How can a small helical protein grip a surface where nonpolar side chains lie among charged groups and exposed backbone? Covering the nonpolar parts is favorable, but any polar group buried along with them gives up water and needs a new partner. The target here is the bacterial molybdopterin synthase sulfur carrier subunit, and the binder is a 94-residue minibinder.

Target sequence: MVKVHIPQLFRQQAGGATTVEATGTTLREIVADLVRQFPALENRVIDDAGIRPEILLAVGADEAFDANQAVAPGSEVFILPAIAGG

Starting binder: SNLDDAPLSDAERREFRREAARFADRVLDAFDEAMRAAGIEGEDLAENEGDVETFVQVRVRARARSLSKSQARLLMEVAAEKLEEYKARKRAAQ

Folding the sequences together gives this model.
Amino acid sequence: MVKVHIPQLFRQQAGGATTVEATGTTLREIVADLVRQFPALENRVIDDAGIRPEILLAVGADEAFDANQAVAPGSEVFILPAIAGG
Amino acid sequence: SNLDDAPLSDAERREFRREAARFADRVLDAFDEAMRAAGIEGEDLAENEGDVETFVQVRVRARARSLSKSQARLLMEVAAEKLEEYKARKRAAQ
């Protein structure tokens, strides 16, 4: 189980939840489980091309750049709006 | 890394504090801009405090990878100060 912190950006799509428990061993799997719970999030965080450019994902305090990176059990994942980038 | 853990001189400390403050301000401004672009403005601080705290931590940690231990420690101190000022400003605006 991984605790996923839902930003205000997606609060309505996540039914008002601030945190959601999800299962998965990679960010892609964890986000897929999140989408199973809240279908309105489909393709909002991760899509076929990877992490959406408007989204910053962090595992703990470390920014993630690879949707397929492993996430250890008991980790905390943060979905955040990204800083304007390239 | 070949980083030293020697204390910063007074002059180095003042210079780096200014640099760290500019960095922290840029991070907080970027957070506000991203929230605005997402259509989230003038919001209840309580709903956003976790988000902005995490955002600052992520950016500070990324910056600290190129810093000495003394500089990283000071960056974290300055960022924490700026974050508290940011929260105070948002509470006053509610």

All structures and binding outcomes here come from computed models of the complex, not from measurements. Each mutant is compared with the parent, the best design so far. Replacements are always in the binder, and target residues are labelled as such.

Problem. What does Q57R, in helix 2, do to binding?

Solution. It is predicted to strengthen binding. Q57 only grazes target A61, whereas R57 rests against it, probably helped by its longer side chain. This mutant becomes the parent.

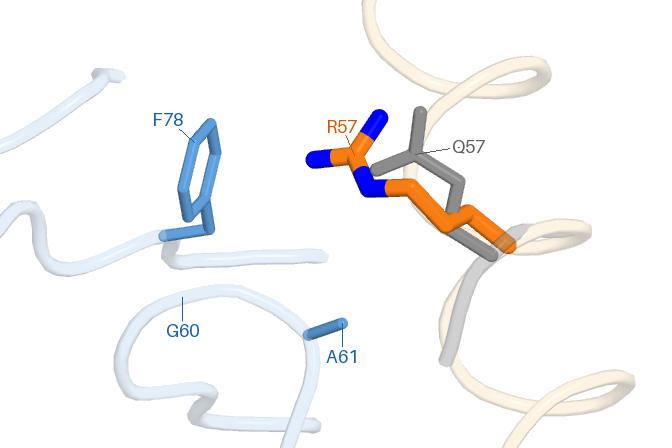
Q57R near target G60, A61 and F78, with the old side chain gray, the new one orange and target residues blue. The close-ups each come from a single predicted structure, whose polar contacts are dashed; the description keeps to bonds found in a majority of the models.

Problem. How does A38L, in helix 1, fare?

Solution. Predicted affinity decreases sharply. A38 sits against target L9, and with leucine there the complex cannot be modelled reliably. The spot may have room for little more than a methyl group. A38 stays.

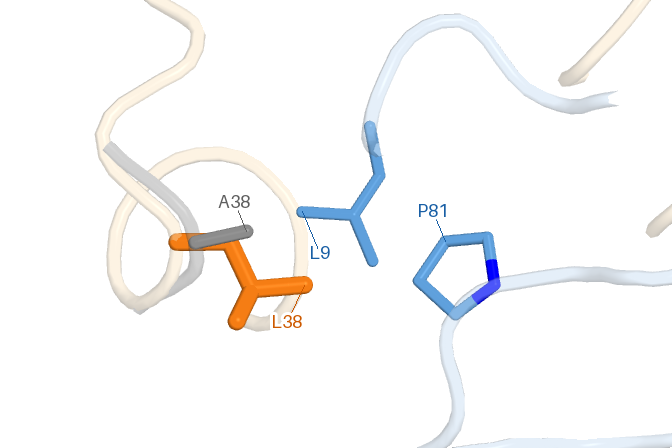
A38L with target L9 and P81.

Problem. What follows from A34L in helix 1 plus I40V in the adjoining loop?

Solution. The mutant falls far behind in the prediction. In the parent, A34 touches target P81 and A82, and I40 touches target Q8 and L9. The mutant has no dependable placement, so crowding at 34 and lost reach at 40 are both only possibilities. Neither replacement is kept.

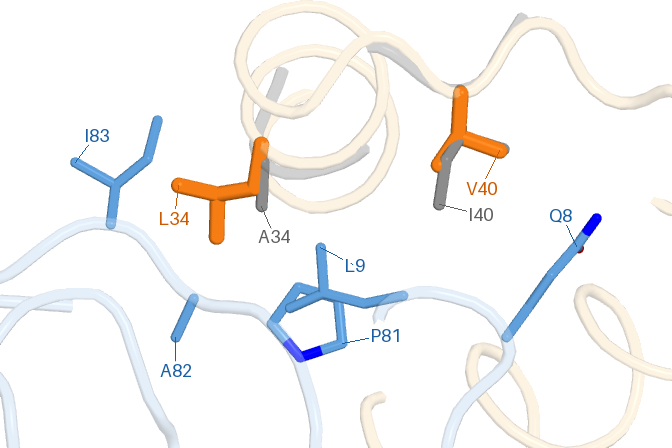
A34L and I40V laid onto the parent's pose, with target Q8, L9, P81, A82 and I83.

Problem. What happens with A30V and E33N, both in helix 1?

Solution. They are expected to reduce affinity greatly. A30 brushes target I83 and G86, while E33 lies against target I83. The mutant's binding mode is uncertain. Valine and asparagine both favor helices less than the residues they replace, which may contribute. The parent stands.

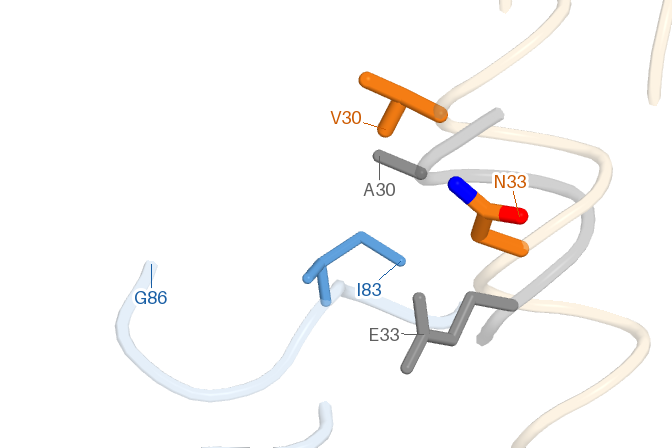
A30V and E33N with target I83 and G86.

Problem. How does M35A, in helix 1, compare?

Solution. It underperforms badly in silico, and no trustworthy complex emerges. M35 only skims target Q8 and P81, which hardly explains so large a loss. It may support the binder's own fold, and it is retained.

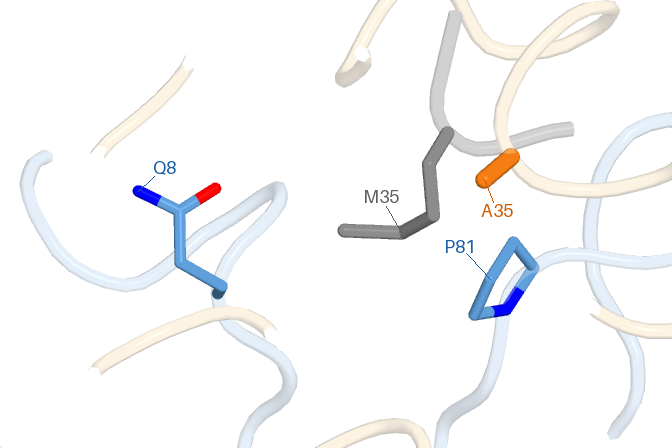
M35A with target Q8 and P81.

Problem. What do the loop replacements I40L and L45N do together?

Solution. Predicted affinity increases, and both are carried forward. L40 covers target Q8 and L9, just as I40 does, and position 45 has no lasting target contact with either side chain. The contacts do not reveal which replacement helps.

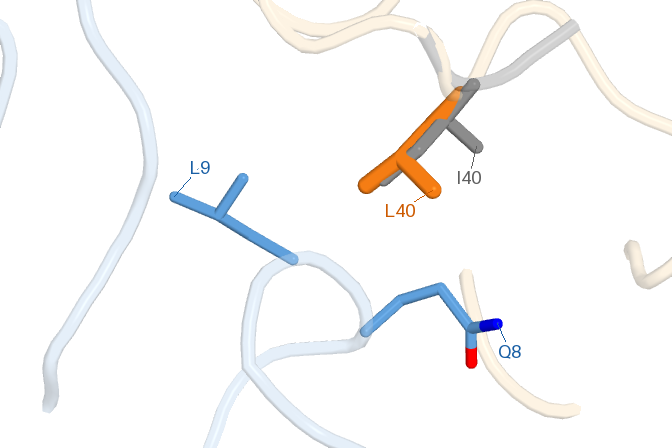
I40L with target Q8 and L9.

Problem. What is the effect of G50R, in helix 2?

Solution. It is predicted to weaken binding and is set aside. G50 has no stable partner on the target, while R50 brings positive charge close to target R11, a plausible source of repulsion in this parent. Binder V58 gains contact with target A58, but binder R57 loses target A61.

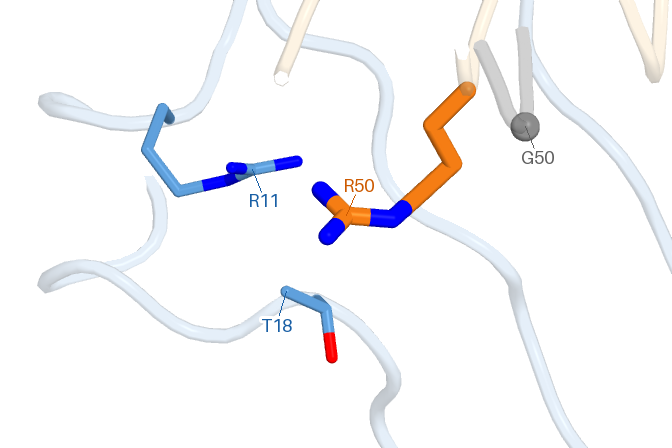
G50R with target R11 and T18.

Problem. How does T54A, in helix 2, fare?

Solution. It comes out ahead in the prediction and joins the parent. Alanine keeps threonine's contacts with target F78 and L80, although binder F55 loses touch with target L80. Alanine probably benefits from suiting a helix and placing no hydroxyl against these nonpolar residues.

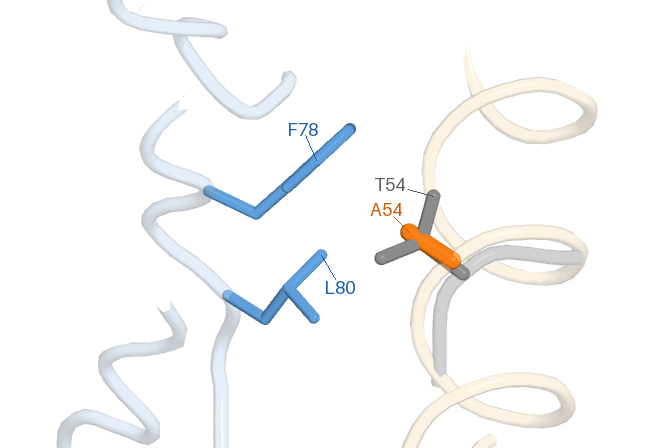
T54A with target F78 and L80.

Problem. What do E47V, D51E and A54F, all in helix 2, do to binding?

Solution. A large drop in affinity is predicted, with no credible docking. In the parent, E47 touches target Q8 and forms a salt bridge with target R11. D51 lies on target P7 and L80 and hydrogen-bonds to the backbone of target Q8, while A54 meets target F78 and L80. Larger side chains at 51 and 54 may not fit, but the effects cannot be separated. All three are discarded.

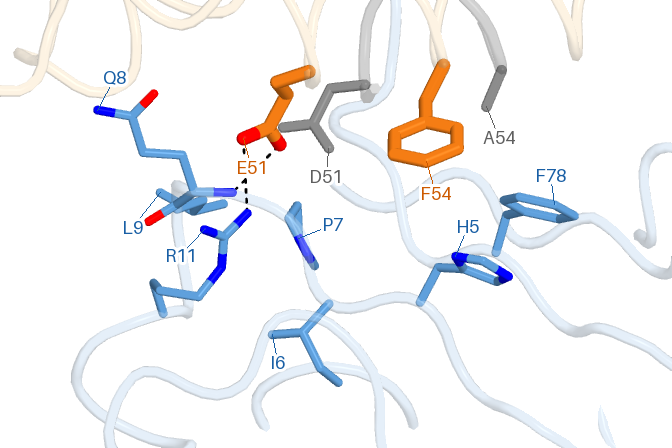
D51E and A54F with target H5, I6, P7, Q8, L9, R11 and F78.

Problem. What results from pairing E47D with G50R?

Solution. Predicted affinity is about unchanged, so the parent stays. D47 preserves the contact with target Q8 and the salt bridge to target R11. R50 again approaches that arginine but also leans on target T18, which may offset the repulsion.

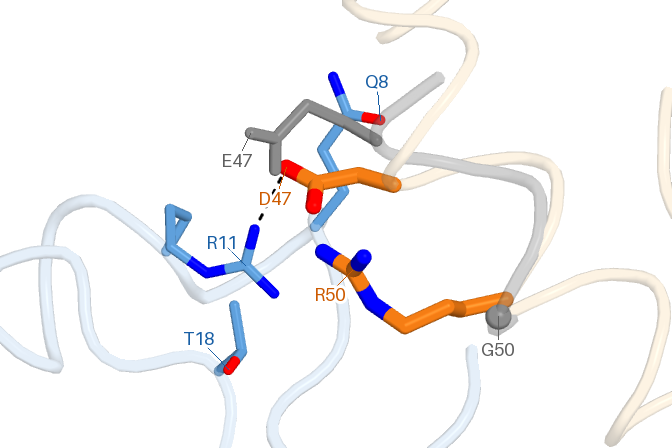
E47D and G50R with target Q8, R11 and T18.

Problem. What does E47D do alone?

Solution. It roughly ties with the parent in silico and is not adopted. The shorter acid loses target Q8 but still pairs with target R11, so either length seems tolerable.

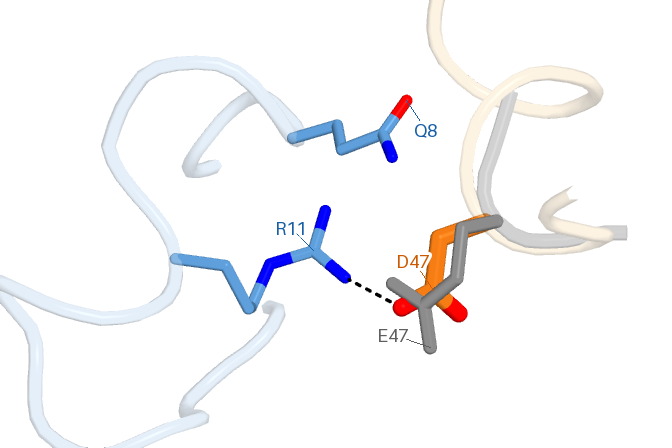
E47D with target Q8 and R11.

Problem. How does R57H compare with the parent?

Solution. It is expected to reduce affinity. Histidine, like the original glutamine, scarcely reaches target A61, and added contact between binder R61 and target D62 does not compensate. Reach again appears useful, and R57 remains.

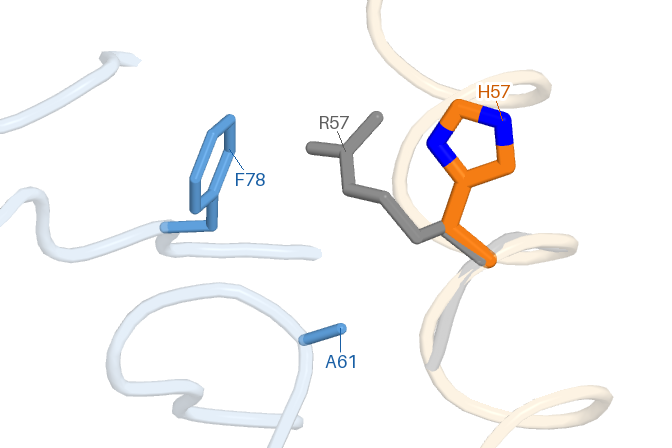
R57H with target A61 and F78.

Problem. What follows from E33Y in helix 1 with R59Y and R61P in helix 2?

Solution. Binding is predicted to weaken severely, and the mutant is dropped. In the parent, E33 touches target I83, R59 pairs with target E63, and R61 touches target A61 and pairs with target D62. The mutant cannot be placed with any certainty. Removing both positive charges could be responsible, as could putting proline in a helix.

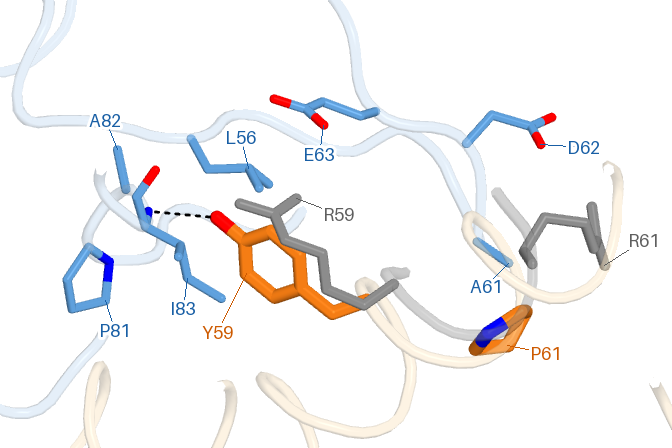
R59Y and R61P with target L56, A61, D62, E63, P81, A82 and I83.

Problem. What happens with A30S in helix 1 and N48V in helix 2?

Solution. The prediction is essentially level, and the parent is kept. Neither A30 nor S30 holds a target contact here. V48 gives up the hydrogen bond from N48 to target Q8 without a substitute, suggesting that this bond is dispensable.

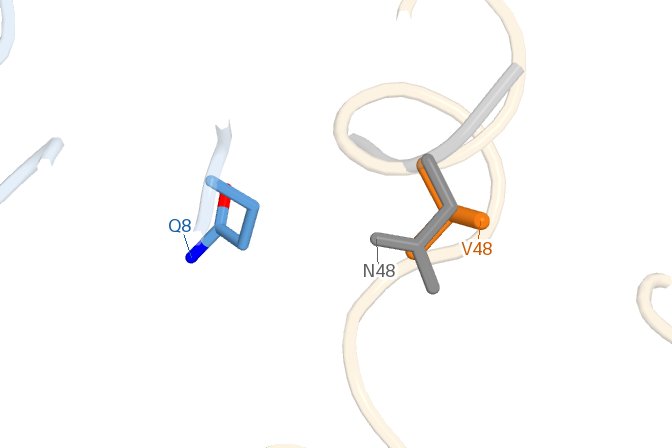
N48V with target Q8.

Problem. How does F31W, in helix 1, fare?

Solution. Predicted affinity hardly moves. The larger ring reaches target P81, where F31 makes no consistent contact, but an added contact need not be an advantage. The parent is unchanged.

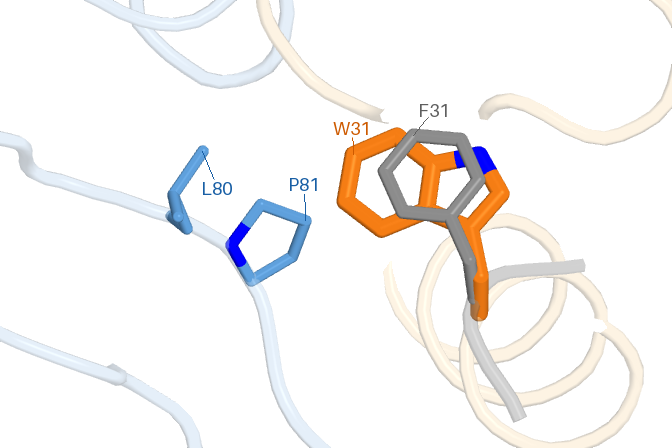
F31W with target L80 and P81.

Problem. What do M35R, N48S and D51V do together?

Solution. They underperform by a wide margin in silico and are rejected. R35 keeps a faint contact with target Q8 but loses target P81. S48 trades the hydrogen bond to target Q8 for a glancing contact with target R11. V51 still covers target P7 and L80 but cannot hydrogen-bond to the backbone of target Q8. That loss and the removal of M35 are both suspects.

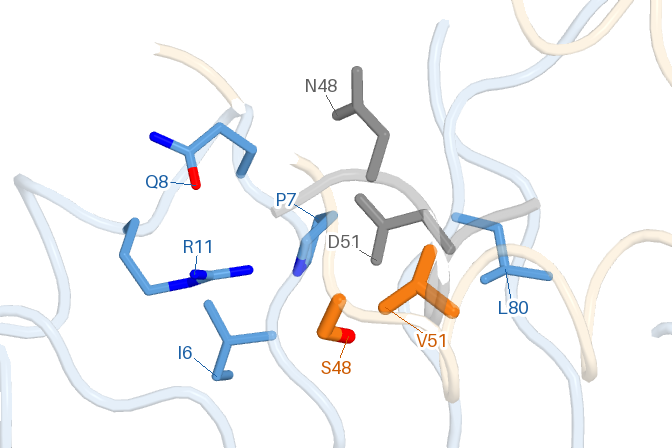
D51V and N48S with target I6, P7, Q8, R11 and L80.

Problem. What results from combining A30S, N48V and G50R?

Solution. The combination is expected to enhance affinity and becomes the parent. S30 now brushes target I83, and V48 rests on target Q8 in place of the hydrogen bond. R50 grazes target T18 and is no longer seen close to target R11, while binder E47 gains contact with target T18. A30S with N48V is neutral in the prediction, and G50R alone is unfavorable in an earlier parent, so the arginine's value seems to depend on its neighbors.

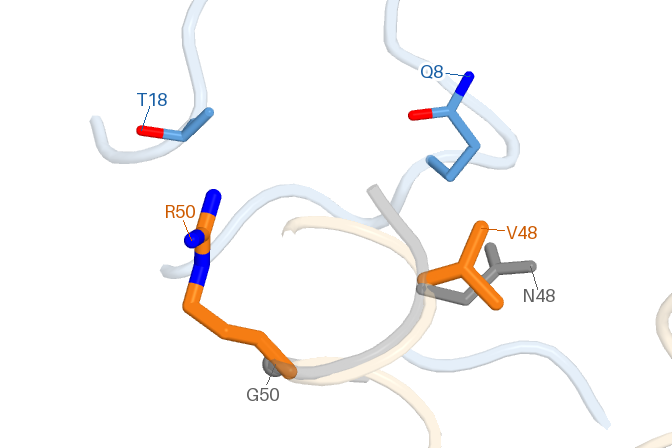
N48V and G50R with target Q8 and T18.

Problem. What is the effect of F31W together with E47L?

Solution. This mutant outperforms the parent in silico, and both replacements are kept. In this background, F31 and W31 each touch target P81. L47 gives up the salt bridge but retains contact with target R11 and T18 and adds target P7 and Q8. Binder R50 now hydrogen-bonds to the backbone of target I6 and T18. Broader nonpolar coverage and a better-seated arginine may outweigh the lost ion pair, though E47L is not tested alone.

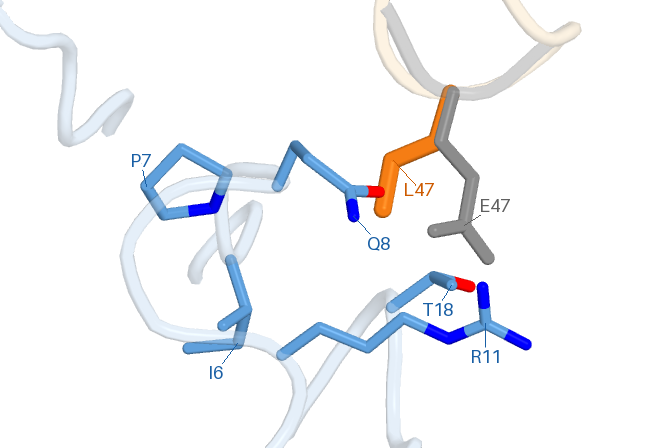
E47L with target I6, P7, Q8, R11 and T18.

This last mutant is the best overall, with a confidently modelled interface and predicted binding far stronger than at the start. It carries A30S, F31W, I40L, L45N, E47L, N48V, G50R, T54A and Q57R.

Final binder: SNLDDAPLSDAERREFRREAARFADRVLDSWDEAMRAAGLEGEDNALVERDVEAFVRVRVRARARSLSKSQARLLMEVAAEKLEEYKARKRAAQ

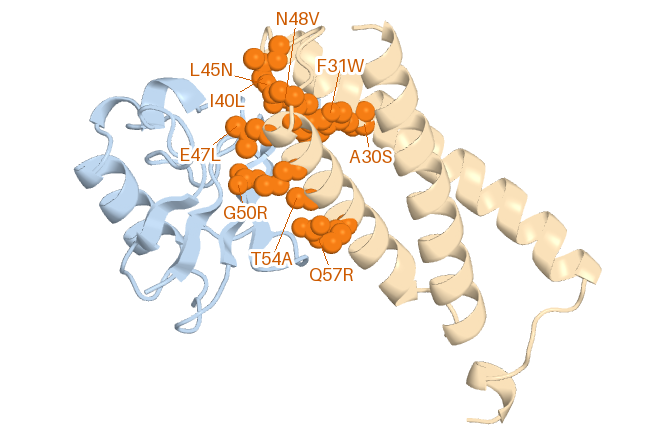
The final complex, with the target pale blue, the binder pale orange and side chains that differ from the start as orange spheres.

For this target, the predictions favor a largely nonpolar contact surface with well-placed polar partners. Binder L40, L47 and V48 cover the region of target P7, Q8 and L9. Small A54 suits target F78 and L80, F55 and V58 meet target L56, and W31, E33 and A34 cover target P81 to I83. Binder D51 and, given suitable neighbors, R50 supply hydrogen bonds to the target's backbone. Arginines at binder 59, 61 and 65 complement target D62 and E63, and arginine is also preferred at 57.

The predictions argue against enlarging A38, trimming M35 or bringing an uncompensated positive charge near target R11. Less certainly, because these changes come only in combinations, they also discourage bulk at binder 34 and 54, replacing D51, and removing the arginines that face the target's acidic loop.